The target is the Mis18-alpha-like protein of Zophobas morio.

Target sequence: MLTTNEESPVDLVTSKDELVSQAPTPIVFQCKNCRVIIGDSFQWVSNNETLNLITLQALSRVVEVSNIMETSRDGEDIGSTFFVLNCGKCRSFLGRKYITSSRELDSLRDLYSLDVSAIDSYQLGTFLIEDGQQTNFKATPSVCSLHTQQLKMERVLLTLNERISNLKEKLEKLKSTVELRRSKRISLN

Starting binder, an 88-residue miniprotein: SDEDERQVAAYERAIDEYEALGSPAEQERWYRSLMPSLQDIFYELYLARRAGGGRLPQAEALRILRRLRAEQERRYARFKNFLMGRGR

Predicted structure:
């Protein structure tokens, strides 16, 4: 996190960065097939237990959104239209980005809905047993399981670092704008 | 608690920053860049502040924050149980 300044609208670090630092440790989502990290619970909006979906505001860039609109032909979302979400690494199905939906599903529109059966998840700072479904902080995981957890944590750190780099890029653009303004003022004086 | 007071102060600063933005389009982008859980709390504090014509009394801001955090904690616990296959 960069330095916080409470004074100016052009501050290098925004107040929303302060709010994010207060958030609990996220749950990380991975493609079940290839284990690439596809998102995290910081972006979580809602879930739909009937459709077996979790809905996020944003996903990792590795997730590819199909450009072919499809219509659901059965199930509780019958008649809804969507773009398919695929893992960019292994091409496996991950879920749907709904475009049109019934009134009951209106809250899913223009958001990213992941099929829970297509993903694995874990919360940072906890140990996962290899089966994942019986996570227990008190359990003593095997050395292999600990190594797997370490690799998953490293991948989450890389994802968070990408977000930090994006914020740094925005900050550098703002600094360049401010320096250009200062340079113009000096040459006019 | 001290932590709750710090959170209220952070939201108040965020509202100040939001109101200082130069256009409605900038304000919309700023708001939409927040995590959904932060959007919910920001929105309610912002609406209450607007209705009151200025900064909220500390007790009112804390009451709103605590209510929404409790609701979010319940939703998040249910979400974790659903996601981890523990059943709800």
């Amino acid at each position: 996190m960069l330095t916080t300044n409470e004074e100016s609208p052009v501050d290098l670090v925004t107040s929303k960065d302060e709010l994010v630092s207060q958030a609990p440790t996220p749950i990380v989502f991975q493609c079940k097939n290839c284990r690439v990290i596809i998102g995290d619970s910081f972006q979580w909006v809602s879930n739909n237990e009937t459709l077996n979906l979790i809905t996020l505001q944003a996903l990792s860039r590795v997730v590819e959104v199909s450009n072919i609109m499809e219509t659901s032909r059965d199930g509780e979302d019958i008649g809804s239209t969507f773009f398919v979400l695929n893992c960019g690494k292994c091409r496996s199905f991950l879920g749907r980005k709904y475009i049109t939906s019934s009134r009951e599903l209106d809250s899913l529109r223009d958001l990213y809905s992941l099929d829970v059966s297509a993903i694995d998840s874990y919360q940072l700072g906890t140990f996962l047993i290899e089966d994942g479904q019986q996570t227990n902080f008190k359990a003593t995981p095997s050395v292999c399981s600990l190594h797997t957890q370490q690799l998953k944590m490293e991948r989450v750190l890389l994802t968070l670092n990408e977000r930090i780099s994006n914020l740094k890029e925005k900050l550098e653009k703002l600094k360049s704008t401010v320096e250009l303004r200062r340079s113009k003022r000096i040459s006019l004086n | 608690s001290d932590e709750d007071e710090r959170q209220v102060a952070a939201y108040e600063r965020a509202i100040d920053e939001y109101e200082a933005l130069g256009s409605p389009a900038e304000q919309e982008r700023w708001y939409r860049s927040l995590m959904p859980s932060l959007q919910d709390i920001f929105y309610e504090l912002y609406l209450a502040r607007r209705a009151g014509g200025g900064r909220l009394p500390q007790a009112e801001a804390l009451r709103i924050l605590r209510r929404l955090r409790a609701e979010q904690e319940r939703r998040y616990a249910r979400f974790k149980n659903f996601l981890m296959g523990r059943g709800r």

All structures and outcomes here come from computed models of the complex, and none is measured.

## Candidate 1: M35R/P36A

The binder's Met35, in a loop, rests against the target's Val20, Ala23 and Phe42. Pro36, opening helix 3, meets the target's Gln43, Trp44, Val45 and Gln57.

Replacing both brings a predicted loss. Arg35 retains only Phe42, while Ala36 touches Val45 and hydrogen-bonds through its backbone to Gln57. A charged side chain probably suits this nonpolar patch poorly, and alanine covers less surface than proline.

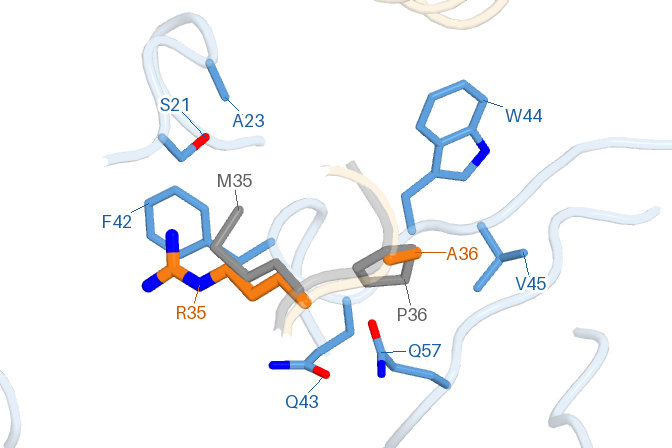
P36A and M35R near the target's Phe42, Trp44 and Val45, with old side chains gray, new ones orange and target residues blue. These views use one predicted model apiece and draw its polar contacts as dashes; the text counts only contacts that most of the models share.

## Candidate 2: Y11P/F82Y

Tyr11, in binder helix 1, lies against the target's Leu19. Phe82, in helix 4, sits among the target's Asn47, Glu49, Asn52, Ile54 and Val116.

The predicted loss is large, and no reliable binding arrangement emerges. Proline could disrupt helix 1, and tyrosine's hydroxyl could crowd a snug site.

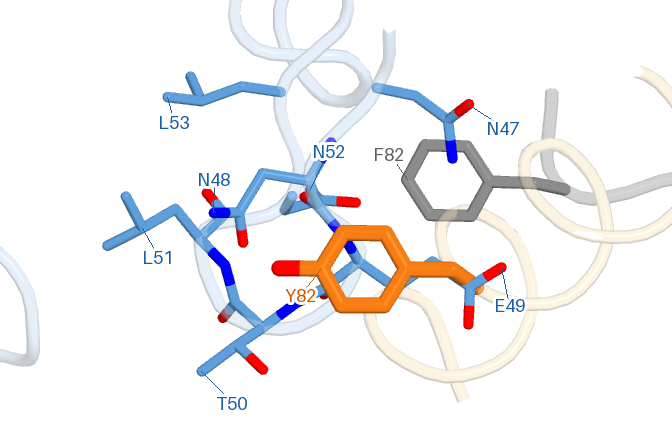
F82Y overlaid on the earlier pose, near the target's Asn47, Glu49 and Asn52.

## Candidate 3: L34Y/L83M

The binder's loop residue Leu34 touches the target's Lys16, and its backbone hydrogen-bonds to Gln57. Leu83, in helix 4, contacts the target's Ile27, Ile54 and Val116.

This pair also gives a large predicted loss, leaving the binder's placement uncertain. Bulkier tyrosine or more flexible methionine may fit less well than leucine, but their effects cannot be separated.

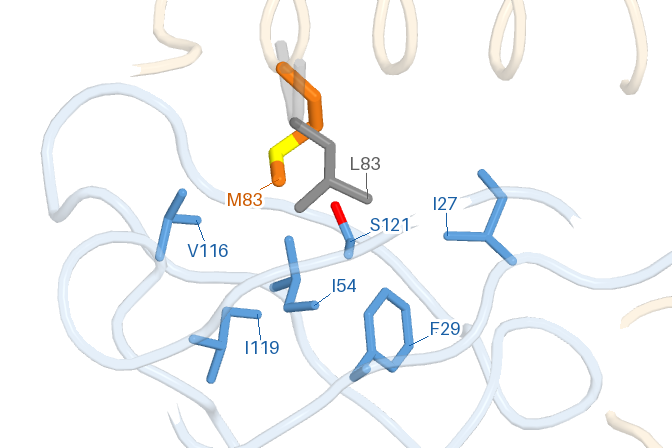
L83M overlaid on the earlier pose, near the target's Ile27, Ile54 and Val116.

## Candidate 4: F82Y/M84E

The binder's Phe82 again becomes tyrosine in its site by the target's Ile54 and Val116. Nearby Met84, which has no consistent target partner, becomes glutamate.

A large predicted loss follows, without a dependable model of the complex. F82Y is shared with candidate 2, which casts suspicion on the hydroxyl without isolating it.

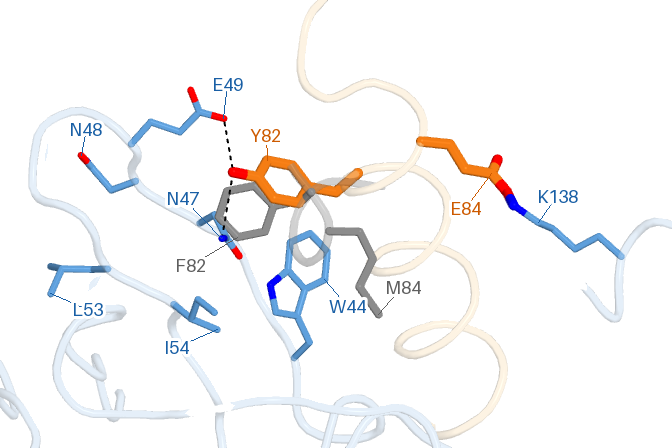
F82Y and M84E with the target's Asn47, Glu49, Ile54 and Lys138.

## Candidate 5: E17K/S33V

Glu17, in binder helix 1, hydrogen-bonds to the side chain and backbone of the target's Ser15. Ser33, in helix 2, hydrogen-bonds to the target's Lys16.

The outcome is a large predicted loss, and the binder finds no convincing position. Neither new side chain can accept a hydrogen bond, and lysine adds positive charge near Lys16, so both plausibly upset this polar patch.

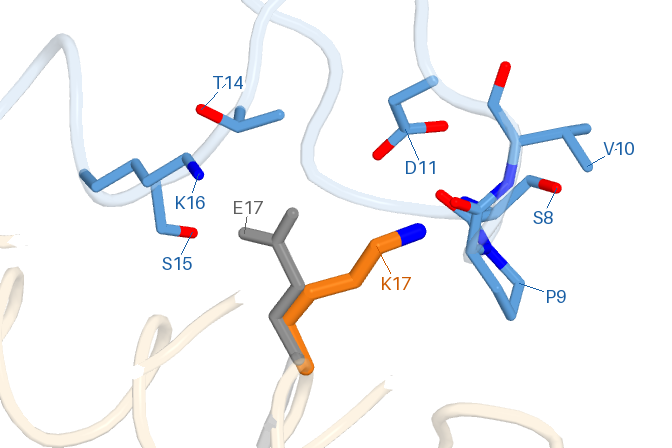
E17K overlaid on the earlier pose, near the target's Thr14, Ser15 and Lys16.

## Candidate 6: A10F/P36L

Ala10, in binder helix 1, only grazes the target's Glu18, Leu19 and Gln22. The binder's Pro36 lies against the target's stretch from Gln43 to Val45, and Gln57.

Enlarging both produces a large predicted loss and no trustworthy pose. Phenylalanine may lack room between the helices. Since both alanine and leucine at position 36 accompany losses, proline's shape may also matter.

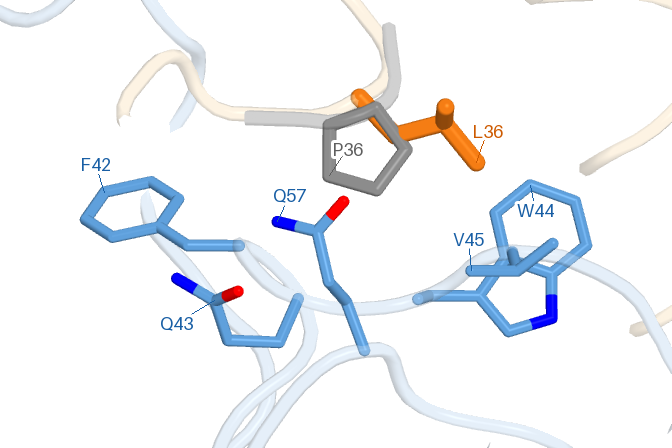
P36L overlaid on the earlier pose, near the target's Gln43, Trp44 and Val45.

## Candidate 7: L38S/M84F

Leu38, in binder helix 3, contacts the target's Leu19 and Val20, while the binder's Met84 has no regular partner.

Here the model gives a predicted gain. Ser38 keeps only Leu19, but Phe84 reaches the target's Ile27, Ser121 and Gln134. The ring probably extends the buried surface, although serine's contribution is unknown. Both replacements carry forward into the best design so far.

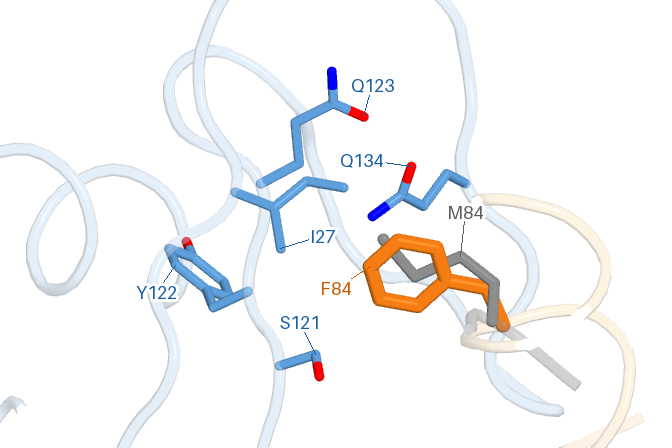
M84F with the target's Ile27, Ser121 and Gln134.

## Candidate 8: Y11P/F84L

The binder's Tyr11 leans on the target's Leu19, and Phe84 covers the target's Ile27, Ser121 and Gln134.

Against the best design so far, this is a large predicted loss. Pro11 still touches Leu19, and Leu84 meets Ile27, Ser121 and Gln123. However, the binder shifts, and its Gln7 leaves the target's Gln22. Proline may distort helix 1, consistent with candidate 2, though the missing ring at 84 could contribute.

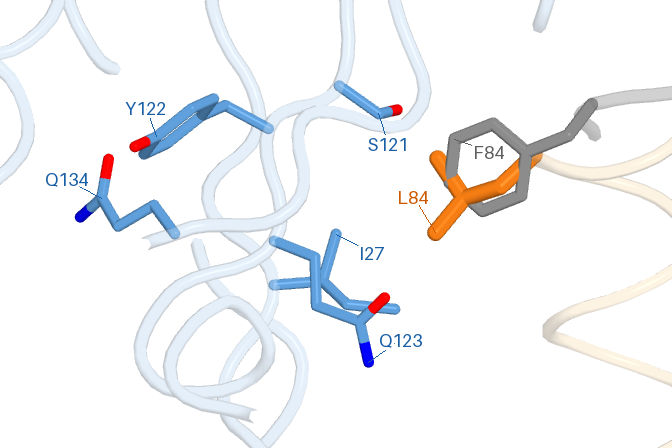
F84L with the target's Ile27, Ser121, Gln123 and Gln134.

## Candidate 9: Y76I/F84T

Tyr76, in binder helix 4, contacts the target's Pro24, Ile27 and Trp44 and hydrogen-bonds to the backbone of Thr25. The binder's Phe84 also lies on Ile27.

Exchanging both rings leads to a large predicted loss. The binder moves, Ile76 keeps only Trp44, and Thr84 has no lasting contact. These short, branched side chains probably cannot span the gap, and both leave Ile27.

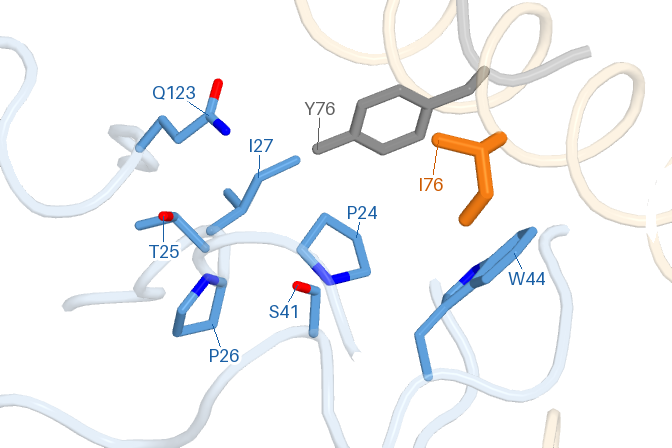
Y76I with the target's Pro24, Thr25, Ile27 and Trp44.

## Candidate 10: F82I/F84Y

In binder helix 4, Phe82 occupies the site by the target's Asn47, Ile54 and Val116, and Phe84 the one by Ile27 and Ser121.

The candidate suffers a large predicted loss, with no settled binding mode. Isoleucine, like tyrosine earlier, may mismatch a site that fits phenylalanine, but the added hydroxyl at 84 is another possible cause.

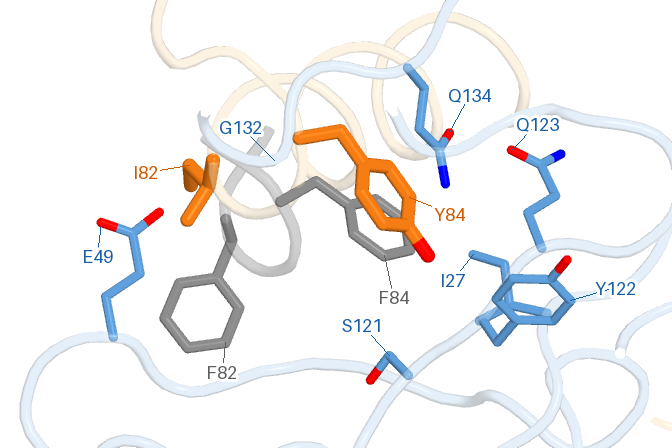
F84Y and F82I overlaid on the earlier pose, near the target's Ile27, Glu49 and Ser121.

## Candidate 11: E17Q/R75M

The binder's Glu17 hydrogen-bonds to the target's Ser15. Arg75, in helix 4, lies along the target's Trp44 and hydrogen-bonds to the backbone of Val45.

Predicted binding is essentially unchanged, and neither replacement is kept. Gln17 still bonds to Ser15 and Met75 still covers Trp44, though the bonds to the target's backbone disappear. Apparently neither charge is essential: glutamine, unlike lysine, can accept a hydrogen bond, and methionine mimics arginine's nonpolar stem.

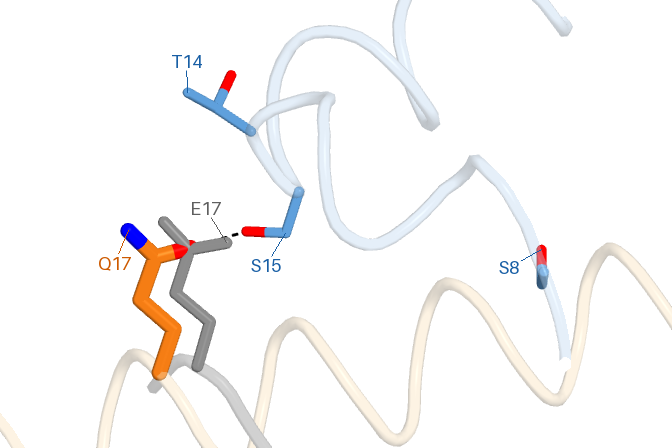
E17Q with the target's Ser8, Thr14 and Ser15.

## Candidate 12: A10W/R32H

The binder's Ala10 brushes the target's Ser15, Glu18, Leu19 and Gln22. Arg32, in helix 2, hydrogen-bonds through its backbone to the target's Gln57.

A large predicted loss results, and the model cannot place the binder reliably. Histidine could in principle keep a backbone bond, so crowding by tryptophan seems the likelier cause, echoing candidate 6.

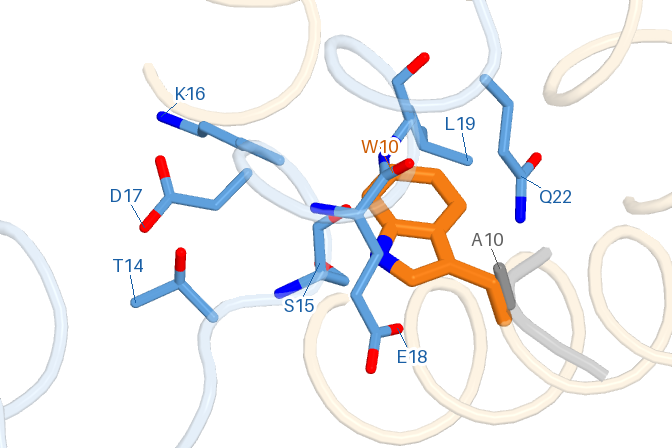
A10W overlaid on the earlier pose, near the target's Ser15, Glu18, Leu19 and Gln22.

## Candidate 13: W30E/Y76V

Trp30, in binder helix 2, rests against the target's Lys16. The binder's Tyr76 spans the target's Pro24, Thr25, Ile27 and Trp44.

Together the replacements cause a large predicted loss, with the docking left unresolved. Glutamate could pair with Lys16 but lacks tryptophan's broad face. Valine, like isoleucine, probably lacks the reach needed at 76.

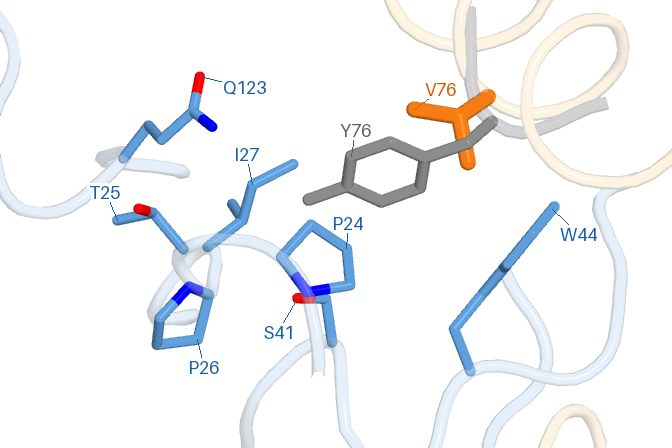
Y76V overlaid on the earlier pose, near the target's Pro24, Thr25, Ile27 and Trp44.

## Candidate 14: R69N/F79Y

In binder helix 4, Arg69 only skims the target's Gln22, while Phe79 nestles against the target's Phe29, Trp44, Asn47 and Ile54.

The result is a predicted loss. Asn69 makes no persistent contact, and Tyr79 exchanges Asn47 for Ile27. The contacts alone do not explain the decline, but burying a hydroxyl among nonpolar residues may be costly.

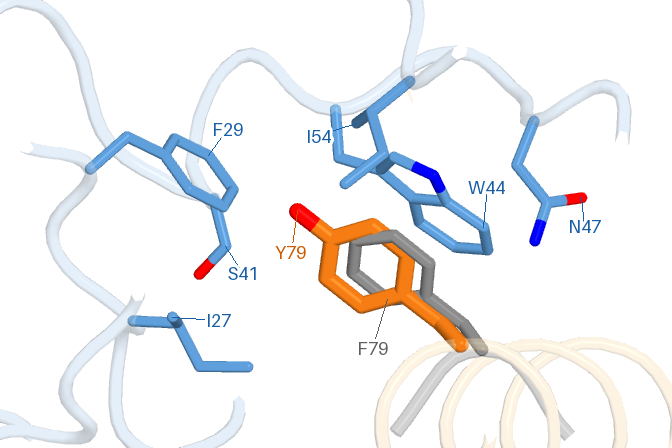
F79Y with the target's Ile27, Phe29, Trp44 and Ile54.

## Candidate 15: R75Y/F84N

The binder's Arg75 contacts the target's Trp44 and the backbone of Val45, and Phe84 lies over the target's Ile27, Ser121 and Gln134.

This combination shows a large predicted loss. Tyr75 touches Trp44 and Ser46 but loses the Val45 bond, and Asn84 disengages. Candidate 11 tolerates losing that bond, so the missing ring at 84 is the stronger suspect, though tyrosine's bulk may contribute.

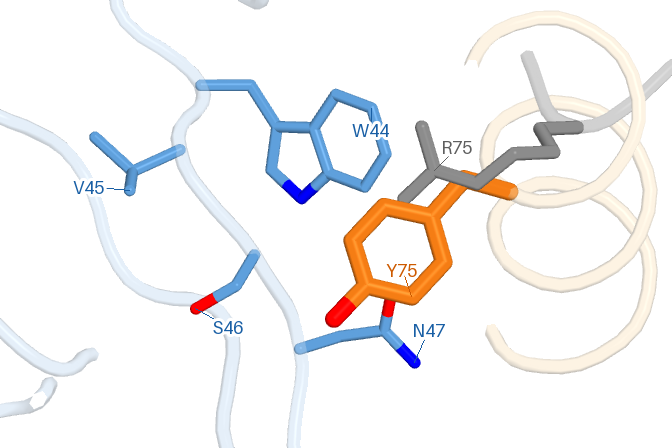
R75Y with the target's Trp44, Val45 and Ser46.

## Candidate 16: Q7R/F79L

Gln7, in binder helix 1, touches the target's Gln22. The binder's Phe79 sits against the target's Phe29, Trp44, Asn47 and Ile54.

The pair yields a predicted gain, and both replacements are kept. Arg7 stays against Gln22 and adds a hydrogen bond involving the backbone, while Leu79 contacts Ile27 and Trp44. The binder's Arg69 now bonds to Gln22's backbone, and Leu83 regains the target's Val116. A smaller nonpolar residue at 79 may let helix 4 settle better, but neither replacement is tested alone.

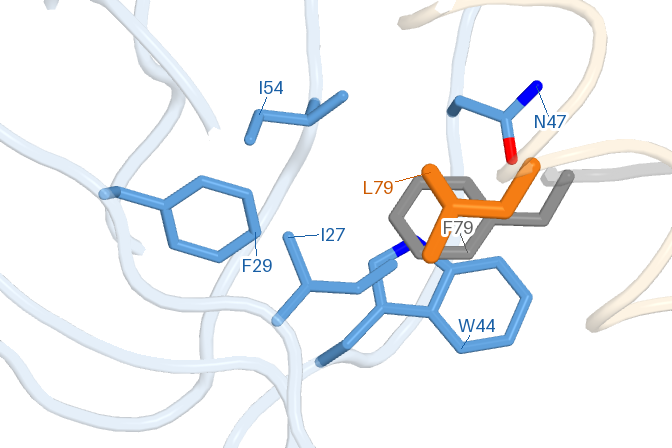
F79L with the target's Ile27, Phe29, Trp44 and Ile54.

## What the predictions favor

The best design overall is Q7R/L38S/F79L/M84F, with a confidently modelled interface and a large predicted gain over the start.

Final sequence: SDEDERRVAAYERAIDEYEALGSPAEQERWYRSLMPSSQDIFYELYLARRAGGGRLPQAEALRILRRLRAEQERRYARLKNFLFGRGR

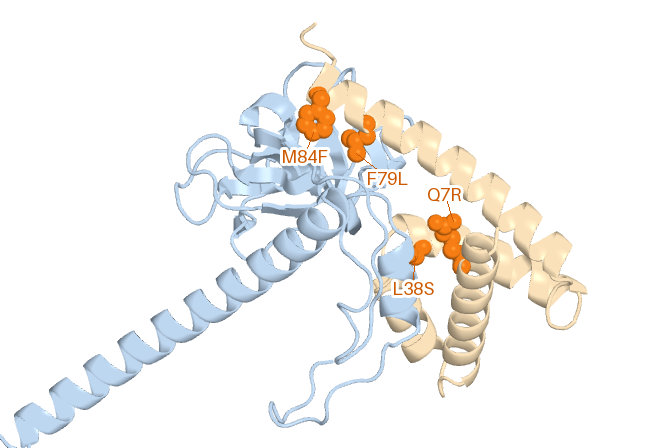
The final complex, with the target pale blue, the binder pale orange and the side chains of Q7R/L38S/F79L/M84F as orange spheres.

The predictions favor a binder whose helix 4 covers the target's Ile27, Phe29, Trp44, Ile54 and Val116. That means tyrosine at 76 for reach and hydrogen bonding, leucines at 79 and 83, and phenylalanines at 82 and 84. Position 75 accepts a long, flexible side chain along Trp44. In the middle, the binder's Leu34, Met35 and Pro36 supply close nonpolar packing, while position 38 can be small.

Along the target's helix from Ser15 to Gln22, the favored binder has arginine at 7, a small residue at 10, aromatics at 11 and 30, and hydrogen-bond acceptors at 17 and 33.

Because every replacement is tested in a pair, the warnings are inferences. The predictions argue against large rings at 10, proline at 11, replacing Pro36, short branched residues at 76, added hydroxyls at 79 or 82, and small polar residues at 84.